# Recognition of a strand and its flanking helices on adenylyl-sulfate kinase

The surface that the binder covered on adenylyl-sulfate kinase from Petrosaviidae centred on a β-strand and the loop leading out of it. Helices flanked this strand, presenting positively charged arginines in one region and largely hydrophobic side chains in another. The binder was an 87-residue miniprotein, and each new design was made by mutating the running best and was then compared with it. All structures and binding effects described here were computed, and they would need confirmation by experiment.

Target sequence, which may represent one domain of the enzyme: MSNIGKSTNILWHNCLIGQSDRQKLLGQKGCVVWITGLSGSGKSTLACALSRELHCRGHLTYVLDGDNLRHGLNRDLSFKAEDRAENIRRVGEVAKLFADAGVICIASLISPYRRDRDACRALLPHSNFIELVILKAYTSLHVQERLKVSLELMIHTNHQLMVR

Starting binder sequence: MSREELLAKLKKLLKKYVDDELADEVAENIKNGKSKAFDLDIPELPDEIEDTLKKLNNGDDSSSSGIAILIDPDGKIRIVVIPVESN

Structure prediction before any mutation:
């Protein structure tokens, strides 16, 4: 059987139910919260804490953890540079789908290069992308709480613009 | 190379993009570990500033402030300085 190669001439199919309909059903605006930092920076702990807080407020969230995804979706990817970039691209595409579904998607991963993060931001219409770059590893609950509150306020401002 | 030299470099770099008062305030809050957030009116954070902020965080000085960069849905950049406190 011949190798078909990459597909060309693929048309986009539209469905009657779109993002605005899903957001009305859920009563919330989908967005991506992209948390990046080095290993041990506390990004996963922050992501889970933010998810818990939003859930308690009645919001549907989903955490995408870069390490967790390497056990499934990204299990084929090594840690070499090109595979790290592919990891980030895949996470961005999944986050886009969650946001399009009306979910608050919290992505926690190592994504040190701005060009990769900007490519992910560009996937979402209307700039539904909040980004936190953690520059220092932290262990303090005070630091974690301050960062969580900053993200919550920014999400709340974005949520205030929702059609409900 | 030294923390003081990195802070002086950061201040000089920031003054290329924001007013002198804001640049001085950011550097002073990083130096003293005072908790504050600074909205930068720039379209993106220049790499040399981000690199300098990373170097300020890579020291073995566990008493240095936490620094994070928050970017809102409109692309507006906020530097968040968080004191190293135990409570």

In the starting model, the binder's second strand paired with the target strand and the beginning of its loop. Binder Ile67, Ile69 and Ile71 made backbone hydrogen bonds with target Leu135, Val133 and Glu131, respectively. The binder's third helix brought acidic side chains to target Arg114 and Arg117 and lay against target Leu135. From the binder's third strand, Ile82 reached target Val143, Arg146 and Leu147.

## The paired strand and the arginine patch

For the starting binder, Ile67Phe + Leu70Asn was predicted to hinder binding severely. Both positions lay in the second strand, where Ile67 had rested against target Leu135 and Leu70 had nestled among target Leu132, Leu151 and Met154. The mutant could not be placed reliably on the target, so its contacts were unknown. A polar amide would suit that hydrophobic cluster poorly, and a phenyl ring might crowd the strand pairing, but the two effects could not be separated. Neither mutation was kept.

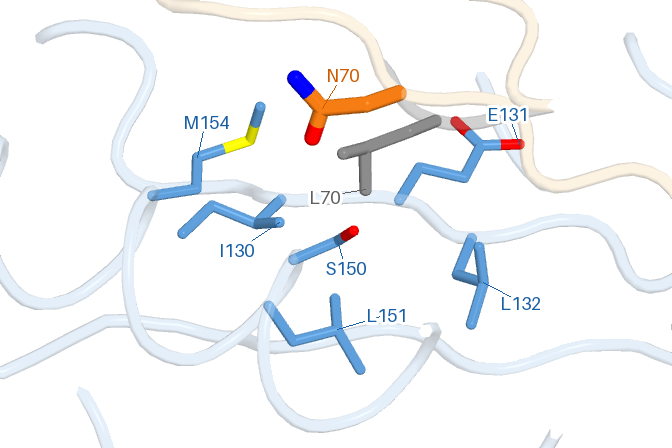
Leu70Asn is laid onto the earlier design's pose near target Leu132, Leu151 and Met154, with the old side chain gray, the new one orange and target residues blue. Each close-up shows one of several predicted models, with close polar atoms joined by dashes; the text goes by what most predictions agree on, which may be fewer bonds.

With Glu50Leu, in the third helix, predicted affinity stayed about where it was. The glutamate had formed salt bridges with target Arg114 and Arg117, whereas the leucine only grazed target Leu135. Binder Asp47 also lost its salt bridge to target Arg114, and binder Ile67 exchanged its backbone pairing with target Leu135 for a hydrogen bond to target Tyr138. The ion pairs may have contributed little on balance, as often happens when water competes for charged groups. The starting design remained the running best.

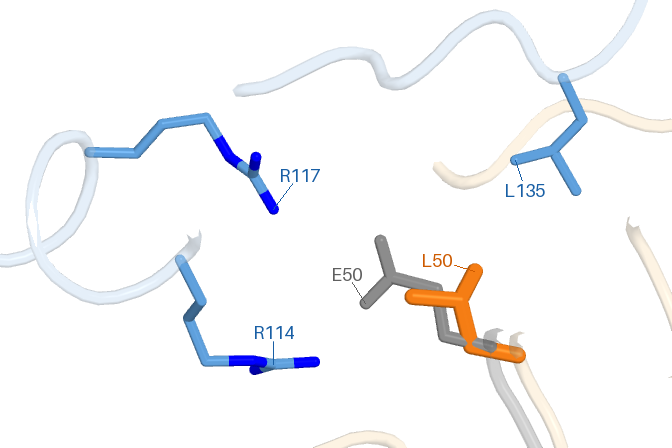
Glu50Leu is shown with target Arg114, Arg117 and Leu135.

## The C-terminal tail

Introducing Glu85Asp left modelled binding essentially intact. This position in the binder's tail had no persistent contact with the target before or after the change. Shortening the side chain while preserving its charge presumably disturbed little, and the mutation was not carried forward.

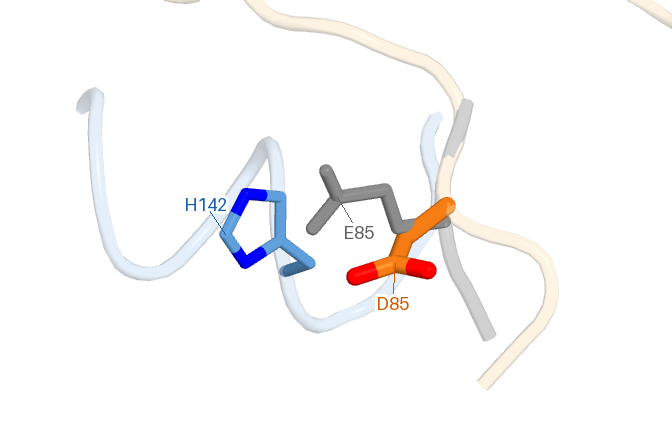
Glu85Asp is shown with target His142.

Set against the running best, Glu85Ser came out roughly equivalent in predicted binding. Like the glutamate, the serine found no steady partner on the target. Together with the aspartate result, this suggested that neither length nor charge mattered much here in the starting binder. Glu85 was retained.

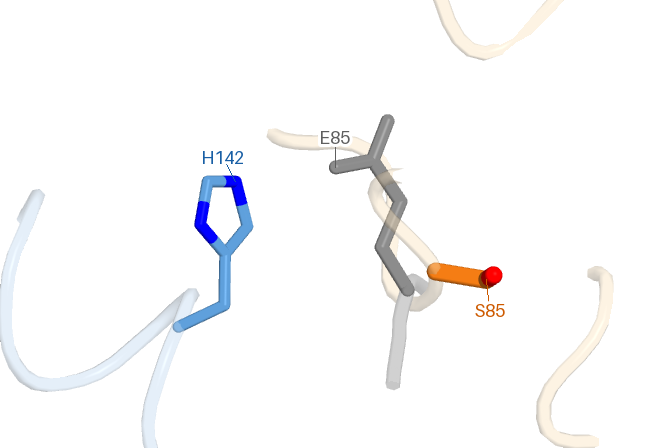
Glu85Ser is shown with target His142.

According to the calculations, Asn87Leu appeared to be neutral. The binder's terminal asparagine had brushed target His142, and the leucine made no lasting contact, so its hydrophobic surface apparently went unused. A hydrogen bond between binder Ser64 and target Lys136 disappeared without evident cost. The running best was unchanged.

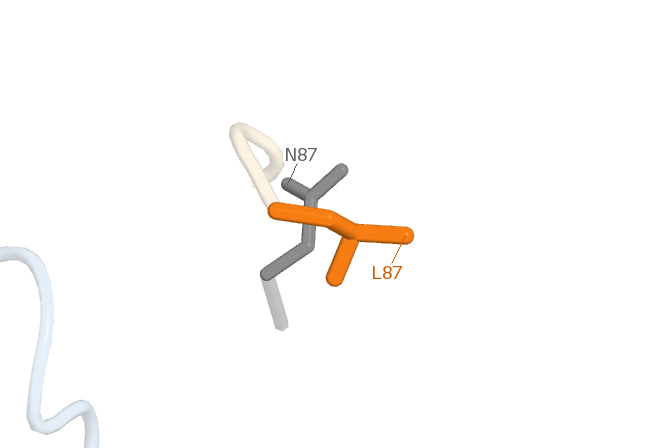
Asn87Leu is shown with no target residue close enough to be drawn.

## Side chains around target Leu135 and the hydrophobic helix

Ile67Ala + Leu70Val rendered the modelled binder less sticky toward the target. Ala67 made only glancing contact with target Leu135 and lacked the backbone pairing of the isoleucine. Val70 still reached target Met154 but no longer packed against target Leu132 or Leu151. Elsewhere, binder Ile82 lost its contact with target Arg146, while binder Glu85 gained a hydrogen bond to target Ser140. Because both replacements were nonpolar, the result suggested that at least one of these positions also needed sufficient bulk. The pair was discarded.

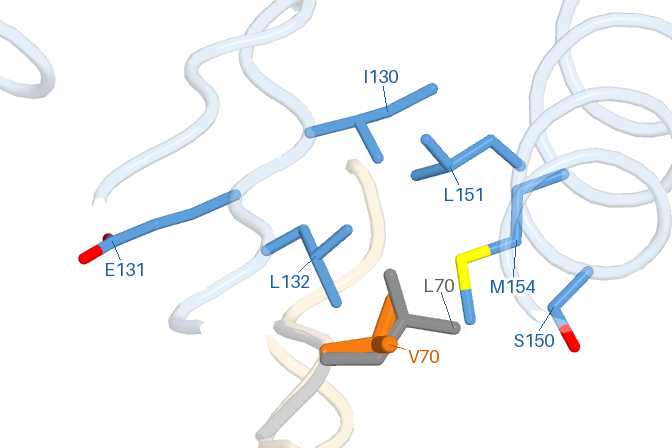
Leu70Val is shown with target residues including Leu132, Leu151 and Met154.

For this binder, Lys54Ala + Val84Pro was predicted to help binding greatly. In the third helix, Lys54 had leaned on target Leu135, which the alanine scarcely reached. In the tail, Val84 had lightly touched target Lys136, and the proline lightly touched target His142 instead. Binder Leu53 lost its packing against target Leu135, binder Ile67 lost its backbone bond to that residue, and binder Ser64 lost a hydrogen bond to target Lys136.

These contacts did not explain the gain. Removing a positive charge near a basic surface, favoring the helix with alanine or stiffening the tail with proline might each have contributed, and neither mutation could be credited alone. The double mutant became the running best.

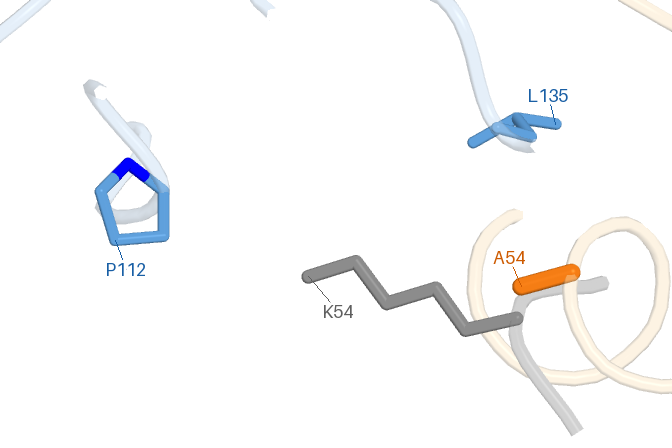
Lys54Ala is shown with target Pro112 and Leu135.

When Ala54Ser + Ile82Val was made on this background, expected affinity hardly moved. Ser54 skimmed target Leu135 just as the alanine had. Val82 kept the isoleucine's contacts with target Val143 and Arg146 but fell short of target Leu147, and binder Ser63 came to rest against target Tyr138. Unless their effects cancelled, both modest changes were tolerated. Neither was adopted.

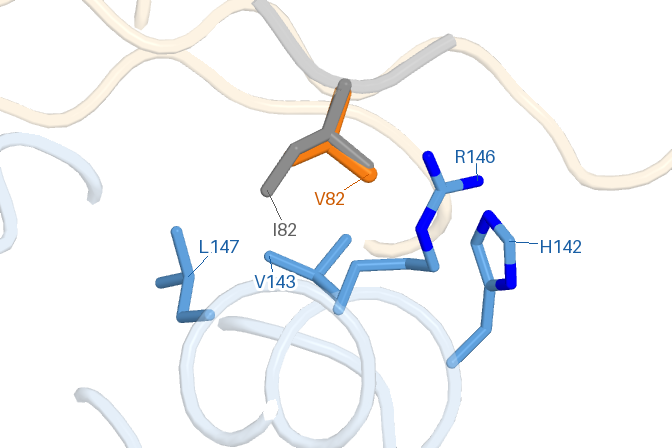
Ile82Val is shown with target His142, Val143, Arg146 and Leu147.

## The strand pairing and its charged neighbors

Introducing Ile69Val + Asp72Glu sharply lowered predicted binding. In the second strand, Ile69 had paired with the backbone of target Val133 and packed against target Leu135. Binder Asp72 had made a backbone hydrogen bond to target Arg121 and lain against target Met154. No dependable bound arrangement emerged for the mutant. Although both substitutions were chemically conservative, a missing methyl group or a displaced carboxylate may have upset a closely fitted strand. The responsible change was not isolated, and both were dropped.

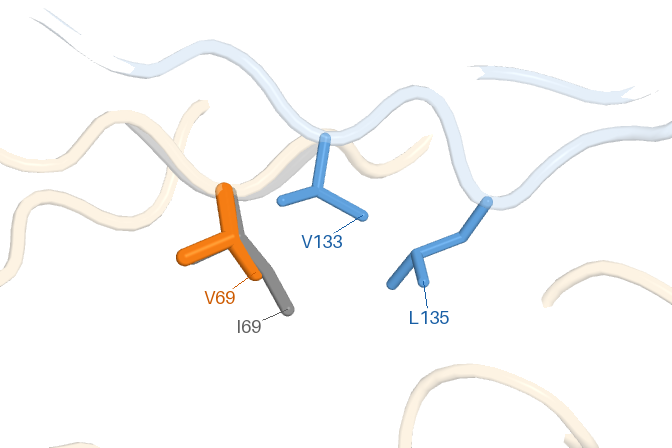
Ile69Val is shown with target Val133 and Leu135.

Compared with the running best, Asp47Glu was computed to bind less well. The aspartate, in the third helix, had formed a salt bridge with target Arg114, which the longer glutamate only grazed. Binder Leu53 and Ile67 regained their packing and backbone bond, respectively, with target Leu135. Poorer charge geometry was a possible cause, but the same bridge had vanished harmlessly with Glu50Leu, so the contacts gave an incomplete explanation. Asp47 stayed.

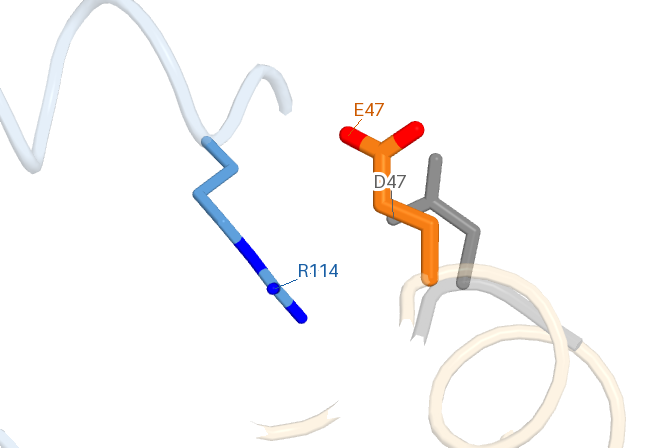
Asp47Glu is shown with target Arg114.

In the calculations, Ile71Leu + Glu85Met appeared to compromise binding severely. Leu71 preserved the backbone pairing and packing with target Glu131, yet the binder as a whole shifted. Glu85, which in the running best rested on target His142, gave way to a methionine lying against target Tyr138 and Thr139. Binder Asp72 lost its hydrogen bond to target Arg121, and binder Ile82 parted from target Arg146 and Leu147, although backbone bonds formed from binder Ser64 and Ile67 to target Lys136 and Leu135.

Losing a β-branched residue may have unsettled the strand, or methionine may have drawn the tail to a new site. The earlier tolerance at position 85 involved polar residues in a different background and could not settle the question. The pair was rejected.

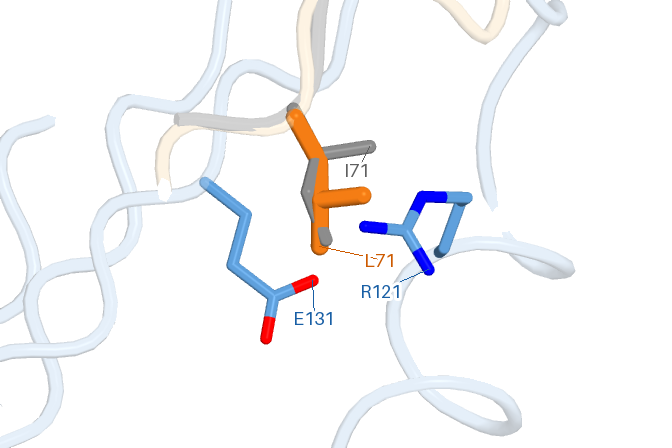
Ile71Leu is shown with target Arg121 and Glu131.

Arg78Lys made the modelled binder neither more nor less sticky to any clear degree. On the third strand, the arginine had made marginal contact with target Met154, and the lysine packed against it more fully. With the charge conserved, this extra contact was apparently too minor to matter, and the mutation was not kept.

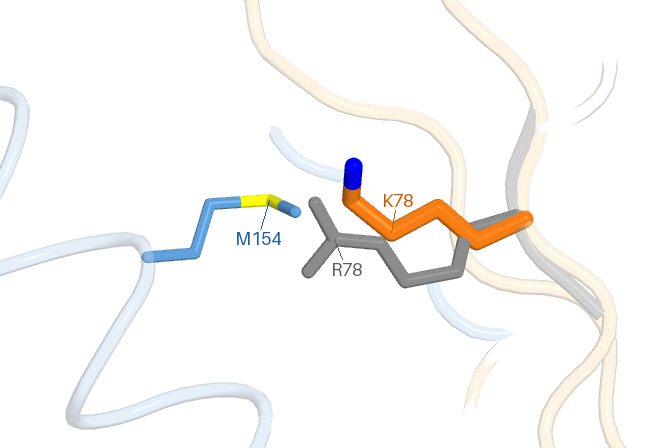
Arg78Lys is shown with target Met154.

## The target surface from Leu135 to His142

For this binder, Asn57Ala was predicted to help binding. The asparagine, in the third helix, had packed against target Lys136 and made a backbone hydrogen bond to it. Alanine preserved both interactions and also met target Leu135. Binder Leu53 and Ile67 recovered their packing and backbone pairing with target Leu135, and binder Asn58 settled against target Lys136. A small, nonpolar, helix-favoring residue plausibly let the helix sit more snugly on the target loop. This design became the running best.

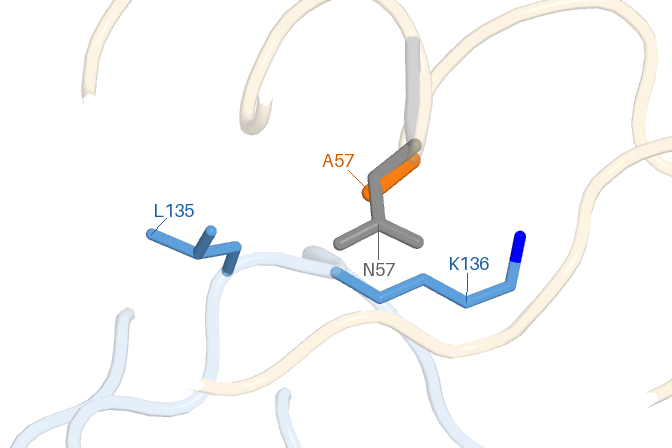
Asn57Ala is shown with target Leu135 and Lys136.

With Pro83Asn, predicted affinity increased. Proline and asparagine both made a backbone hydrogen bond to target His142 from the start of the binder's tail. The differences arose in another binder loop, where Asp60 and Ser62 gained backbone hydrogen bonds to target Lys136 and Ser63 paired with the backbone of target Ser140. The benefit therefore seemed indirect, perhaps because releasing the proline's constraint let neighboring segments adjust. The mutation joined the running best.

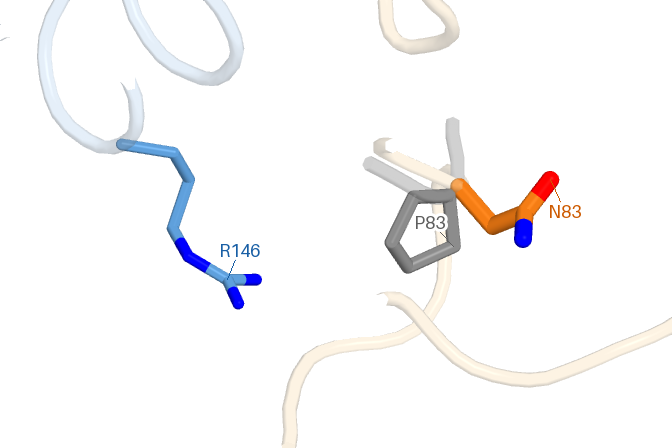
Pro83Asn is shown with target Arg146.

Introducing Leu53Ser greatly lowered computed binding. The leucine had packed from the third helix onto target Leu135, which the serine hardly touched. The backbone bonds from binder Asp60, Ser62 and Ser63 to the target loop were also lost. Since Leu53 had lost its target packing in an earlier design that improved, its hydrophobic bulk may also have supported the binder's own fold. Leucine was retained.

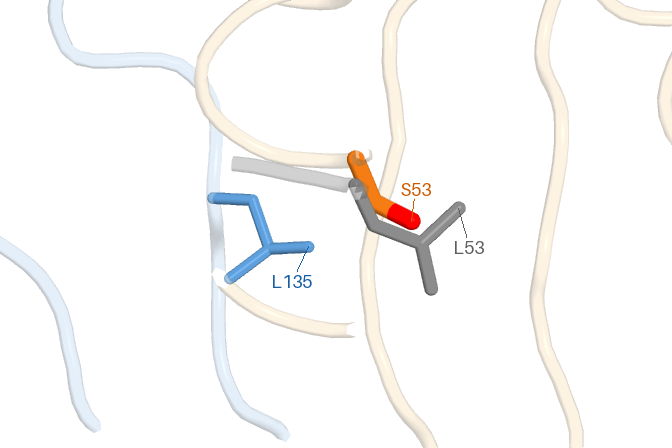
Leu53Ser is shown with target Leu135.

## The interface as a whole

The best design overall carried Lys54Ala + Asn57Ala + Pro83Asn + Val84Pro. It was predicted to bind far better than the starting design, and its interface was modelled with confidence.

Final binder sequence: MSREELLAKLKKLLKKYVDDELADEVAENIKNGKSKAFDLDIPELPDEIEDTLAKLANGDDSSSSGIAILIDPDGKIRIVVINPESN

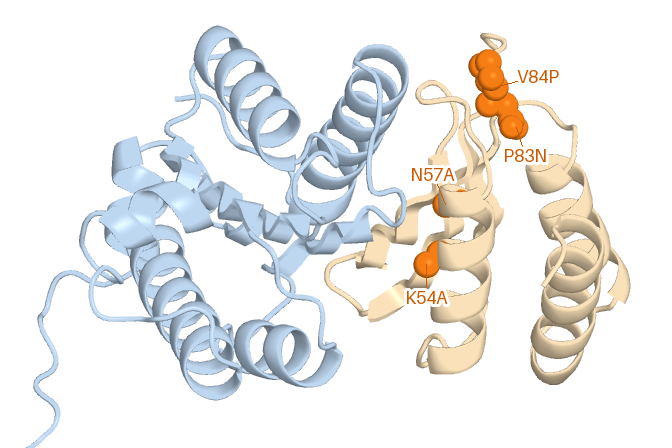
The whole final complex is shown with the target pale blue, the binder pale orange and the side chains that differ from the start as orange spheres.

The predictions favored a binder that paired its second strand with target residues Glu131 to Leu135, with isoleucines at binder positions 67, 69 and 71, Leu70 against target Leu132 and Met154, and Asp72 beside target Arg121. Every design that altered this strand fared worse, even with conservative replacements, although each carried two mutations. Against the target's hydrophobic helix, binder position 82 appeared to accept either isoleucine or valine.

In the binder's third helix, the predictions favored a bulky hydrophobic residue at 53, alanine at 57 and aspartate over glutamate at 47. A small residue at 54 was favored in company with proline at 84, and asparagine was preferred to proline at 83. The single changes tried at binder positions 50, 78, 85 and 87 made little difference. The changes to avoid, on this computed evidence, were reshaping the side chains of the paired strand, lengthening the acid at 47 and placing a small polar residue at 53.